Mutating a minibinder against antitoxin YwqK

The starting design is a helical minibinder of 66 residues that lies across the strands of its target, antitoxin YwqK from Chlamydiota.

Target sequence, possibly one domain of the protein: MKDIKVYKLDKNELIIFDPELHLDLKSDLKIEEKHEYYDDKKIQATMCYHENLLHGPATFYSAVGNVLSITWFFMGKRNGRVYRYYNSSKRYSKEIYINDLLEGEQKYFFEDGTKKTVMNYKDGVLDGEVLLFFENSSIKRHLIFKNGEKLQDKIFDESGKVLDESKFAL

Starting binder: MKENFNEGFFEFEEKIKKKAKKLMKGMSEVEKQKLEDFVDLLFEMGLGESAEESLEKQAKEIRKRR

Structure prediction before any mutation:
């Protein structure tokens, strides 16, 4: 299940945990925004709370002010997207958590924006395909997992030739 | 950048290796090799903060299978 749930809290407000859908609360639900600072008083982190639990986005910054990561929380647990960035502000990763566990498709990128790794999780363990790519976008390694058990592991050269292949029984 | 990468990457690697060693206590040699192979995969995949959690869950799955 990869859907981000939309639900109402007490007082009939909708909370949305998809980073493309703002946690823009329109009720009297109180969200407190708090900041952490570097020694020179530049913002290091901006975090959102409801009643002392992380709730909504948490954003972390480099010492020069670039966004390094954004993590969405629901009532103290990671729940929704996590974005991470290179110091150049290019995408480093796009991750999904449900209830503090990695869930679904996680993507990591080279700094030029091409895919580096795609991996699939269910309930915090690898389940499904894991793909690693060369910088020329050809497949470097293709693994298949089931409930954390490696079932297949194929290794390729940059031209697409299979260099090694292993298959395993559960 | 090179030195910062080496220092940060070195500390990350040492943290993960230390955690894996603790998780290997009581494992058979086959189970240890599976977890060591998984650690190598984690480093190749580029996982940062998520690596420790993934490692812990993987060790549990290895123990279940014997």
């Amino acid at each position: 299940m990869k859907d981000i749930k939309v639900y109402k809290l007490d007082k009939n407000e909708l909370i949305i945990f998809d980073p493309e859908l703002h946690l823009d609360l329109k009720s009297d639900l109180k969200i407190e925004e708090k900041h952490e600072y570097y020694d020179d008083k530049k913002i290091q982190a901006t975090m959102c709370y409801h009643e002392n639990l992380l709730h909504g986005p948490a954003t972390f910054y480099s010492a020069v002010g670039n966004v390094l990561s954004i993590t969405w929380f629901f009532m103290g647990k990671r729940n929704g997207r996590v974005y991470r960035y290179y110091n150049s502000s290019k995408r480093y990763s796009k991750e999904i958590y449900i209830n503090d566990l990695l869930e679904g498709e996680q993507k990591y990128f080279f700094e030029d924006g091409t895919k580096k790794t795609v991996m699939n999780y269910k309930d915090g363990v690898l389940d499904g395909e894991v793909l690693l790519f060369f910088e020329n976008s050809s497949i470097k390694r293709h693994l298949i997992f089931k409930n954390g058990e490696k079932l297949q592991d194929k290794i390729f050269d940059e031209s697409g030739k299979v260099l090694d292949e292993s298959k395993f029984a559960l | 950048m090179k030195e910062n990468f080496n220092e940060g990457f070195f500390e990350f690697e040492e943290k993960i290796k230390k955690k894996a060693k603790k998780l290997m206590k009581g494992m058979s040699e086959v189970e240890k090799q599976k977890l060591e192979d998984f650690v190598d995969l984690l480093f190749e995949m580029g996982l940062g903060e998520s690596a420790e959690e993934s490692l812990e869950k993987q060790a549990k799955e290895i123990r279940k299978r014997r």

The binder's second helix meets a hydrophobic patch including target Leu126, Leu143 and Phe145. A short loop crosses target Met119, and the third helix follows a more polar stretch of the surface. All structures here are computed, and every verdict reflects a predicted interface, with no affinity measured. Each variant carries one binder mutation and is compared with the parent sequence, meaning the best design so far.

1. Is the E49F variant's predicted binding stronger or weaker? Result: Neither; about equal. In the third helix, Glu49 forms a salt bridge with target Arg84. Phenylalanine gives up the charge but still rests against the arginine, so either the bridge adds little or the ring compensates. The parent sequence stands.

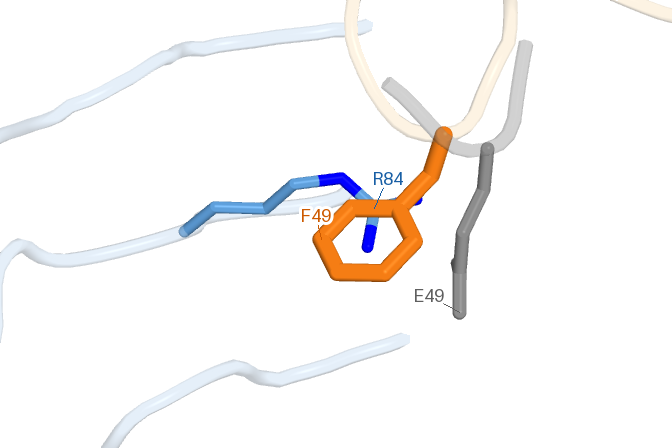
E49F beside target Arg84, with the old side chain gray, the new one orange and target residues blue. Dashes in these pictures mark polar contacts in a single prediction; only those that persist from model to model count as bonds in the text.

2. Is E44Q worth making? Result: Probably not; binding is predicted to fall sharply. Glu44, in the second helix, touches target Leu132 and pairs with the target's positive Lys140 and Arg141. With glutamine, similar in size but neutral, the binder cannot be placed reliably, suggesting that the charge matters.

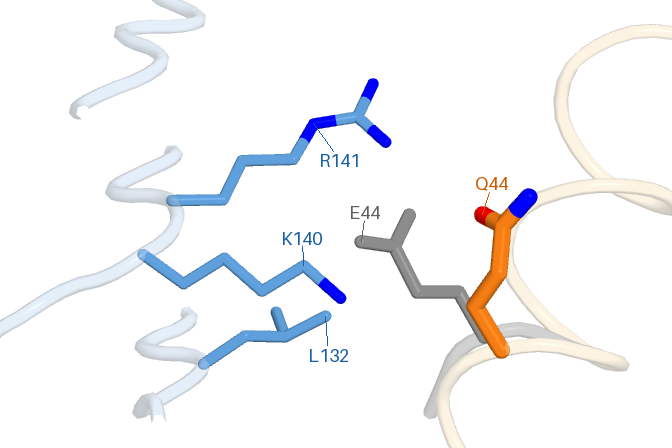
E44Q overlaid on the parent's pose, with target Leu132, Lys140 and Arg141.

3. What does L47M do to affinity? Result: Predicted affinity increases greatly. In the binder's loop, Leu47 contacts target Met119. Methionine keeps that contact, reaches target Tyr108 and Tyr121, and gains a backbone hydrogen bond to Tyr108. Its longer, flexible chain probably fits better between the rings. This variant becomes the parent sequence.

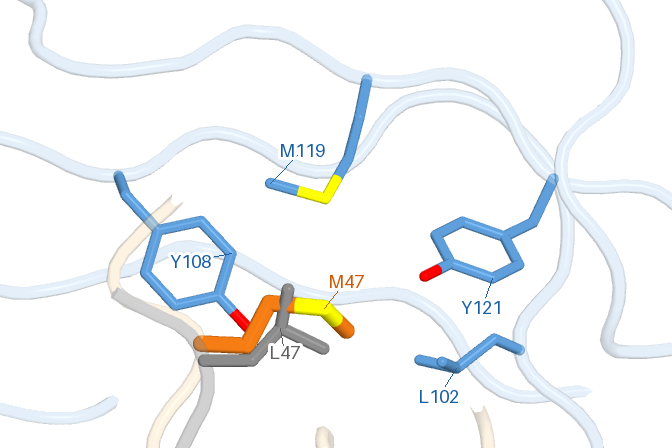
L47M among target Leu102, Tyr108, Met119 and Tyr121.

4. Might the M47A variant bind more poorly? Result: Yes, far poorer binding is expected. Alanine's methyl group is probably too short to fill the space among target Tyr108, Met119 and Tyr121, and the binder's placement becomes uncertain. Met47 stays.

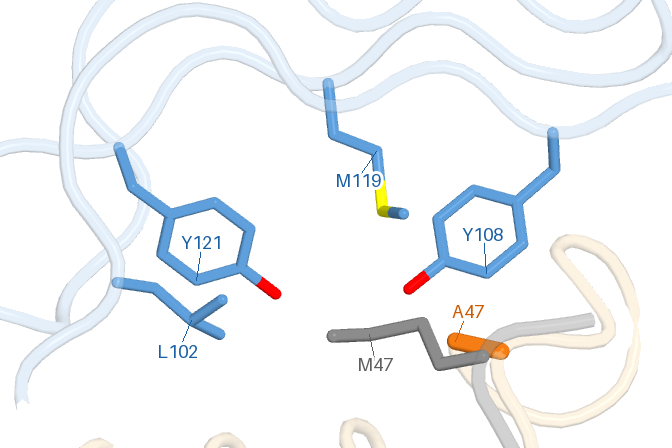
M47A among target Leu102, Tyr108, Met119 and Tyr121.

5. Which word fits the G46W variant's predicted binding, stronger or weaker? Result: Much weaker. The backbone of Gly46, in the binder's loop, hydrogen-bonds to target Tyr92. With tryptophan, no dependable complex emerges. The loop may need glycine's backbone freedom, or simply lack room for a large ring.

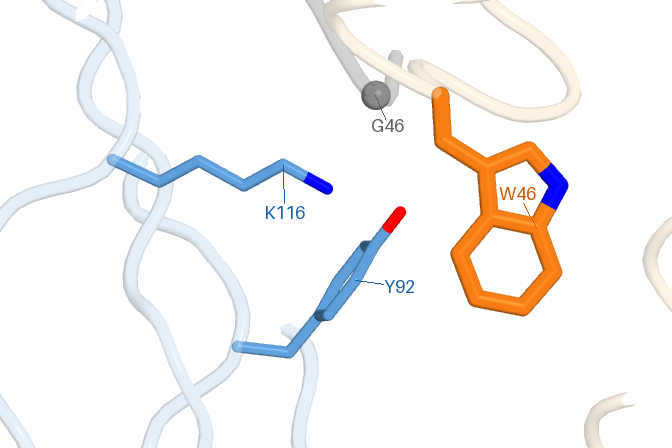
G46W overlaid on the parent's pose, with target Tyr92 and Lys116.

6. Would E44L pay off? Result: Probably not; a large loss of binding is predicted. Leucine could in principle suit target Leu132, but it cannot replace the salt bridges to Lys140 and Arg141. The binder finds no convincing position, so hydrophobic contact alone seems insufficient here.

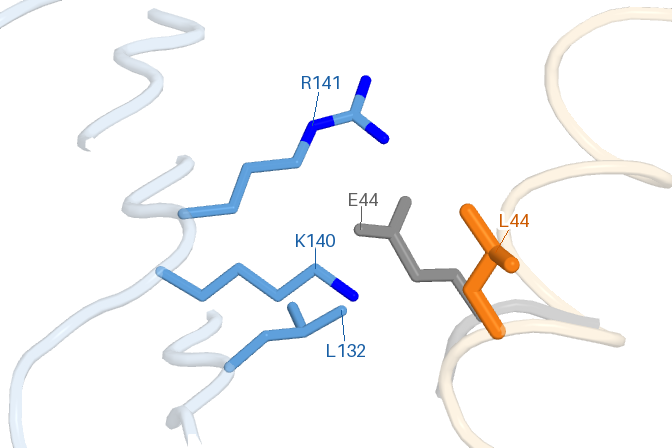
E44L overlaid on the parent's pose, with target Leu132, Lys140 and Arg141.

7. How does E3D affect affinity? Result: No discernible effect is predicted. Near the binder's amino terminus, neither glutamate nor aspartate keeps a steady hold on the target. Elsewhere, binder Glu61 settles against target Val125 while binder Met1 leaves target Phe60. The mutation is not kept.

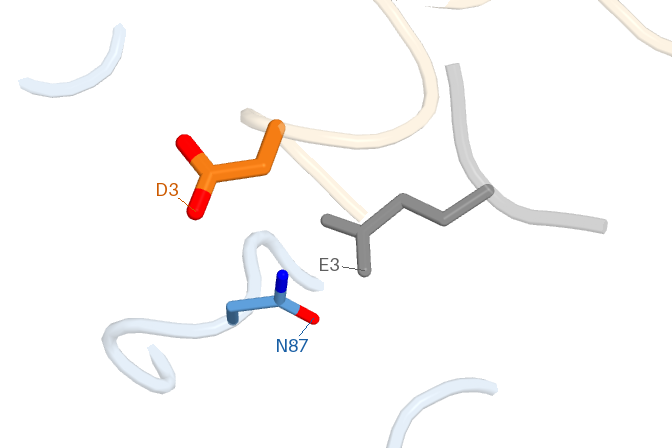
E3D with target Asn87, the parent overlaid on the variant's pose.

8. Should we expect poorer binding from S50W? Result: Yes, it is predicted to be much poorer. Ser50, in the third helix, hydrogen-bonds to target Glu95 and Tyr97. Tryptophan removes the hydroxyl and probably crowds this polar site, and the variant has no well-defined docking position.

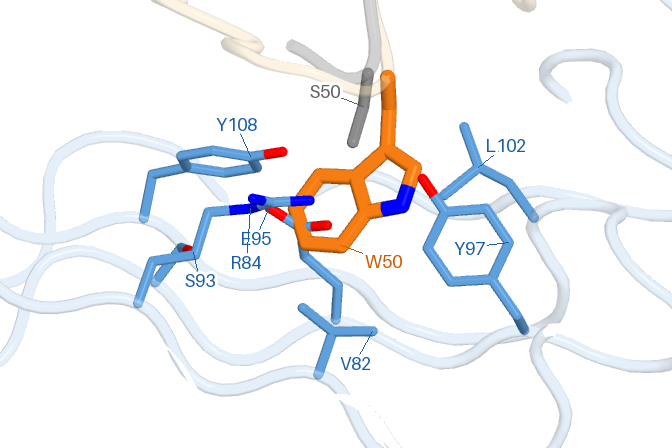
S50W overlaid on the parent's pose, with target residues including Arg84, Glu95 and Tyr97.

9. Stronger or weaker: what is predicted for Q58V? Result: Far weaker binding. From the third helix, Gln58 hydrogen-bonds to the backbone of target Gly148. Valine's side chain cannot make that bond and is less suited to a helix; either could explain why the modelled complex becomes unreliable.

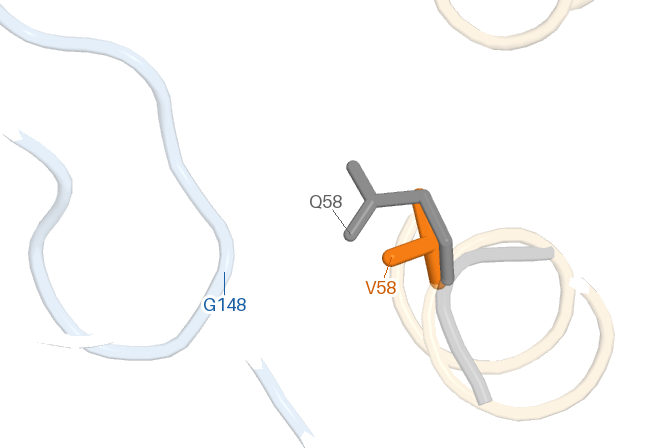
Q58V overlaid on the parent's pose, with target Gly148.

10. Is L41Q a worthwhile mutation? Result: Probably not; predicted binding drops steeply. Leu41, in the second helix, nestles against target Leu143 and Phe145. With glutamine the binder has no trustworthy placement, plausibly because a polar amide is costly to bury against these hydrophobic residues.

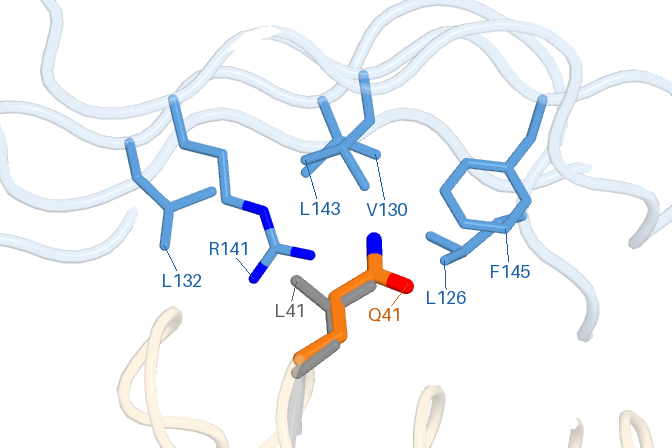
L41Q overlaid on the parent's pose, with target residues including Leu143 and Phe145.

11. What is the effect of K57E on affinity? Result: Computed affinity decreases. Lys57, in the third helix, lies along target Gly124 and Val125. Glutamate instead pairs with target Arg78, and the binder shifts. Its second helix gains contacts, but binder Met45 and Gly46 lose their backbone hydrogen bonds to target Thr117 and Tyr92. The new salt bridge apparently fails to repay that disruption.

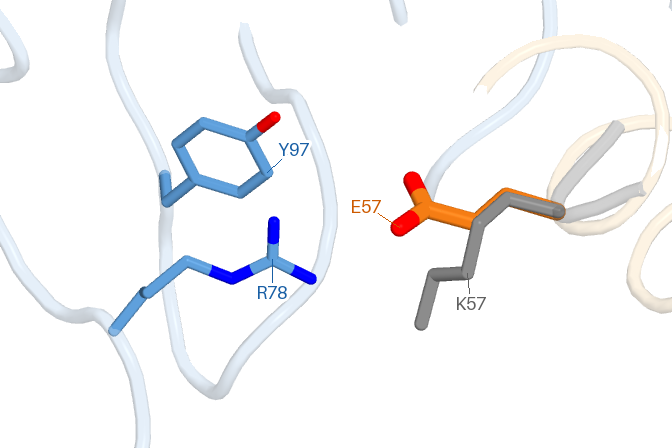
K57E with target Arg78 and Tyr97, the parent overlaid on the variant's pose.

12. Could L41E weaken binding? Result: Yes, much weaker binding is expected. Replacing leucine with glutamate brings a charge to target Leu143 and Phe145, and no credible bound arrangement results. As with glutamine, the likely cost is stripping water from a polar group.

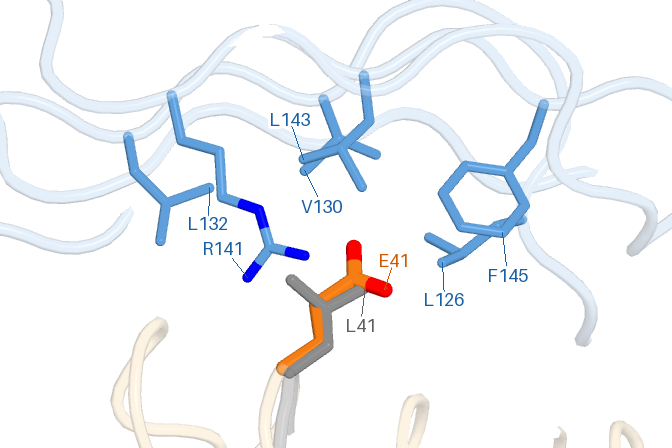
L41E overlaid on the parent's pose, with target residues including Arg141, Leu143 and Phe145.

13. Does E44K make modelled binding stronger or weaker? Result: Far weaker. Lysine puts a positive charge where glutamate pairs with target Lys140 and Arg141, presumably repelling them, and the binder's position is left unresolved. Together with the glutamine and leucine variants, this points to a need for negative charge.

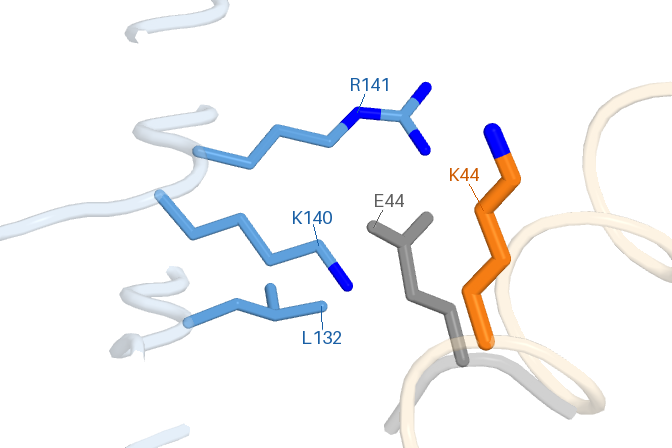
E44K overlaid on the parent's pose, with target Leu132, Lys140 and Arg141.

14. What about E61L: is it worth it? Result: Probably, yes. A gain in binding is predicted. Glu61, in the third helix, only grazes target Val125 and Asn147. Leucine sits against Val125, likely a better match for that nonpolar side chain, although binder Met1 loses contact with target Phe60. E61L joins L47M in the parent sequence.

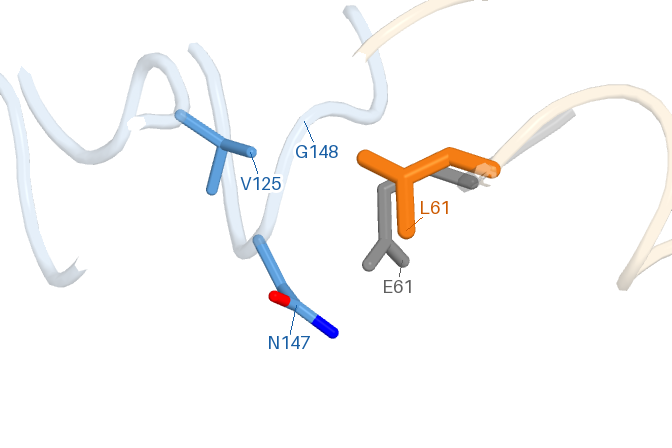
E61L beside target Val125, Asn147 and Gly148.

15. How does affinity respond to E53D? Result: Predicted affinity increases. Glu53, in the third helix, pairs with target Arg78 and leans on Tyr97. Aspartate keeps the salt bridge and hydrogen-bonds to that tyrosine. Binder Ser50 gains a hydrogen bond to target Arg84, binder Lys57 reaches target Leu101, and the backbone bond from binder Met47 to target Tyr108, which comes and goes between models, is regained. Binder Glu49 loses its packing against Arg84. The shorter acid may let the helix seat more snugly, and it is carried forward.

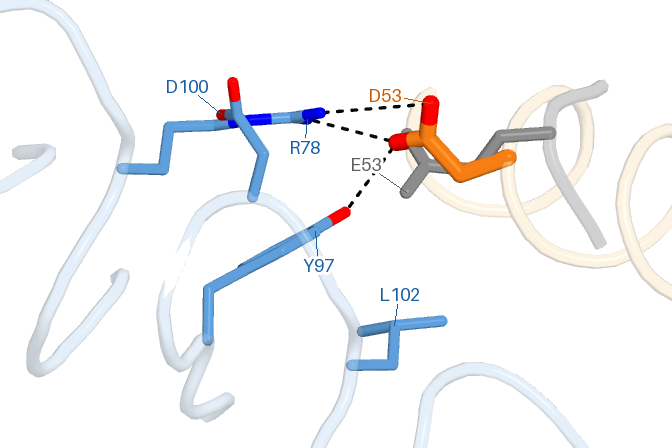
E53D among target Arg78, Tyr97, Asp100 and Leu102.

16. Might the S50M variant bind less well? Result: Yes, a large decline is expected. Serine now hydrogen-bonds to target Arg84, Glu95 and Tyr97, whereas methionine merely rests on Tyr97. Binder Met47 also loses its bond to target Tyr108. As with tryptophan, bulk seems a poor substitute for a small hydroxyl.

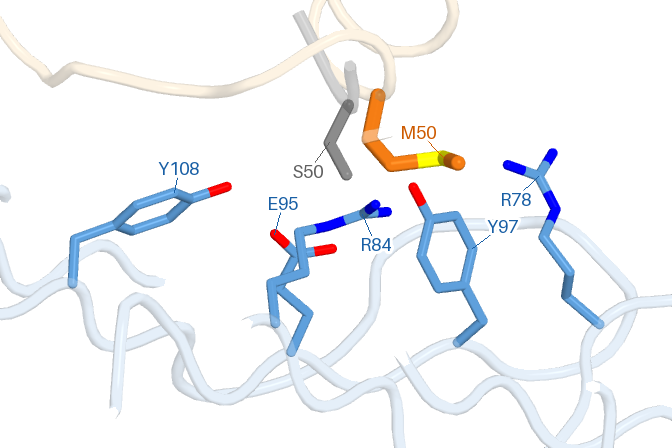
S50M among target Arg78, Arg84, Glu95, Tyr97 and Tyr108.

17. Would you call the S54K variant's predicted binding stronger or weaker? Result: Much weaker. Ser54, in the third helix, touches and hydrogen-bonds to target Tyr121. Lysine keeps the touch but trades the bond for contact with target Leu102 and a salt bridge to Glu95. The binder shifts: its Met47 loses target Tyr121 and the bond to Tyr108, and its Ser50 loses the bond to Arg84. The long side chain probably pushes its neighbours out of place.

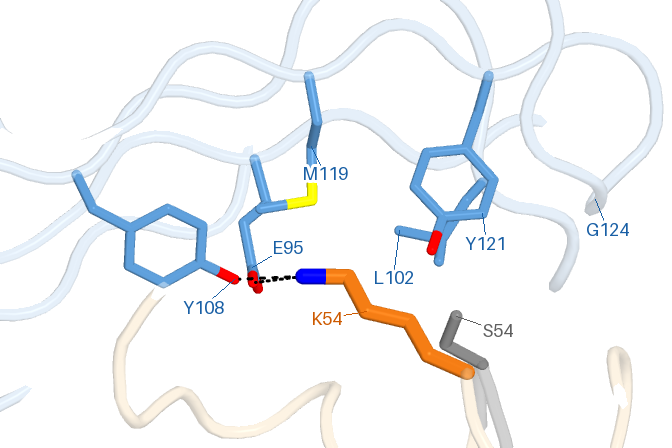
S54K among target residues including Glu95, Leu102 and Tyr121.

18. Is there anything to gain from L41I? Result: Probably not; binding is predicted to fall a long way. Isoleucine only brushes target Leu143 and Phe145, where leucine fits closely. Binder Met45 gains contact with target Val130, but binder Met47 loses its bond to target Tyr108. Since the two side chains differ only in branching, shape appears to matter alongside hydrophobicity.

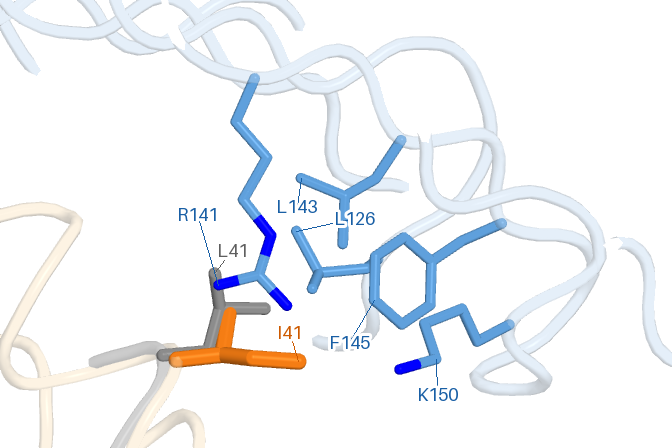
L41I among target Leu126, Arg141, Leu143, Phe145 and Lys150.

The best design carries L47M, E53D and E61L. Its interface is modelled with confidence, and its predicted binding is far better than the starting design's.

Final binder: MKENFNEGFFEFEEKIKKKAKKLMKGMSEVEKQKLEDFVDLLFEMGMGESAEDSLEKQAKLIRKRR

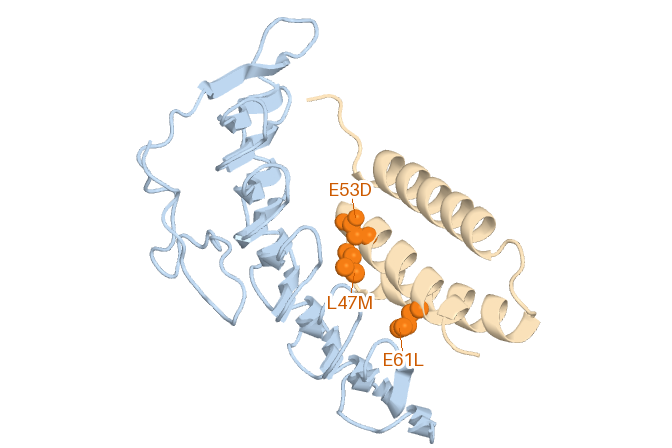
The final complex, with the target pale blue, the binder pale orange and side chains that differ from the start as orange spheres.

So what does this target want? In the binder's second helix, the predictions favor leucine at 41 against target Leu143 and Phe145, and glutamate at 44 beside target Lys140 and Arg141. In the loop, they favor glycine at 46 and methionine at 47, reaching among target Tyr108, Met119 and Tyr121.

Along the third helix, they favor compact polar residues: serines at 50 and 54 for hydrogen bonds, and aspartate at 53 for target Arg78 and Tyr97. Farther along, lysine at 57 and leucine at 61 cover target Val125, while glutamine at 58 reaches the backbone of target Gly148. Binder positions 3 and 49 each tolerate the one replacement tried.

The predictions argue against polarity or altered branching at 41, loss of negative charge at 44, bulk at 46, 50 or 54, and trimming 47 to alanine. They also caution against accepting a new salt bridge when it displaces the contacts around it.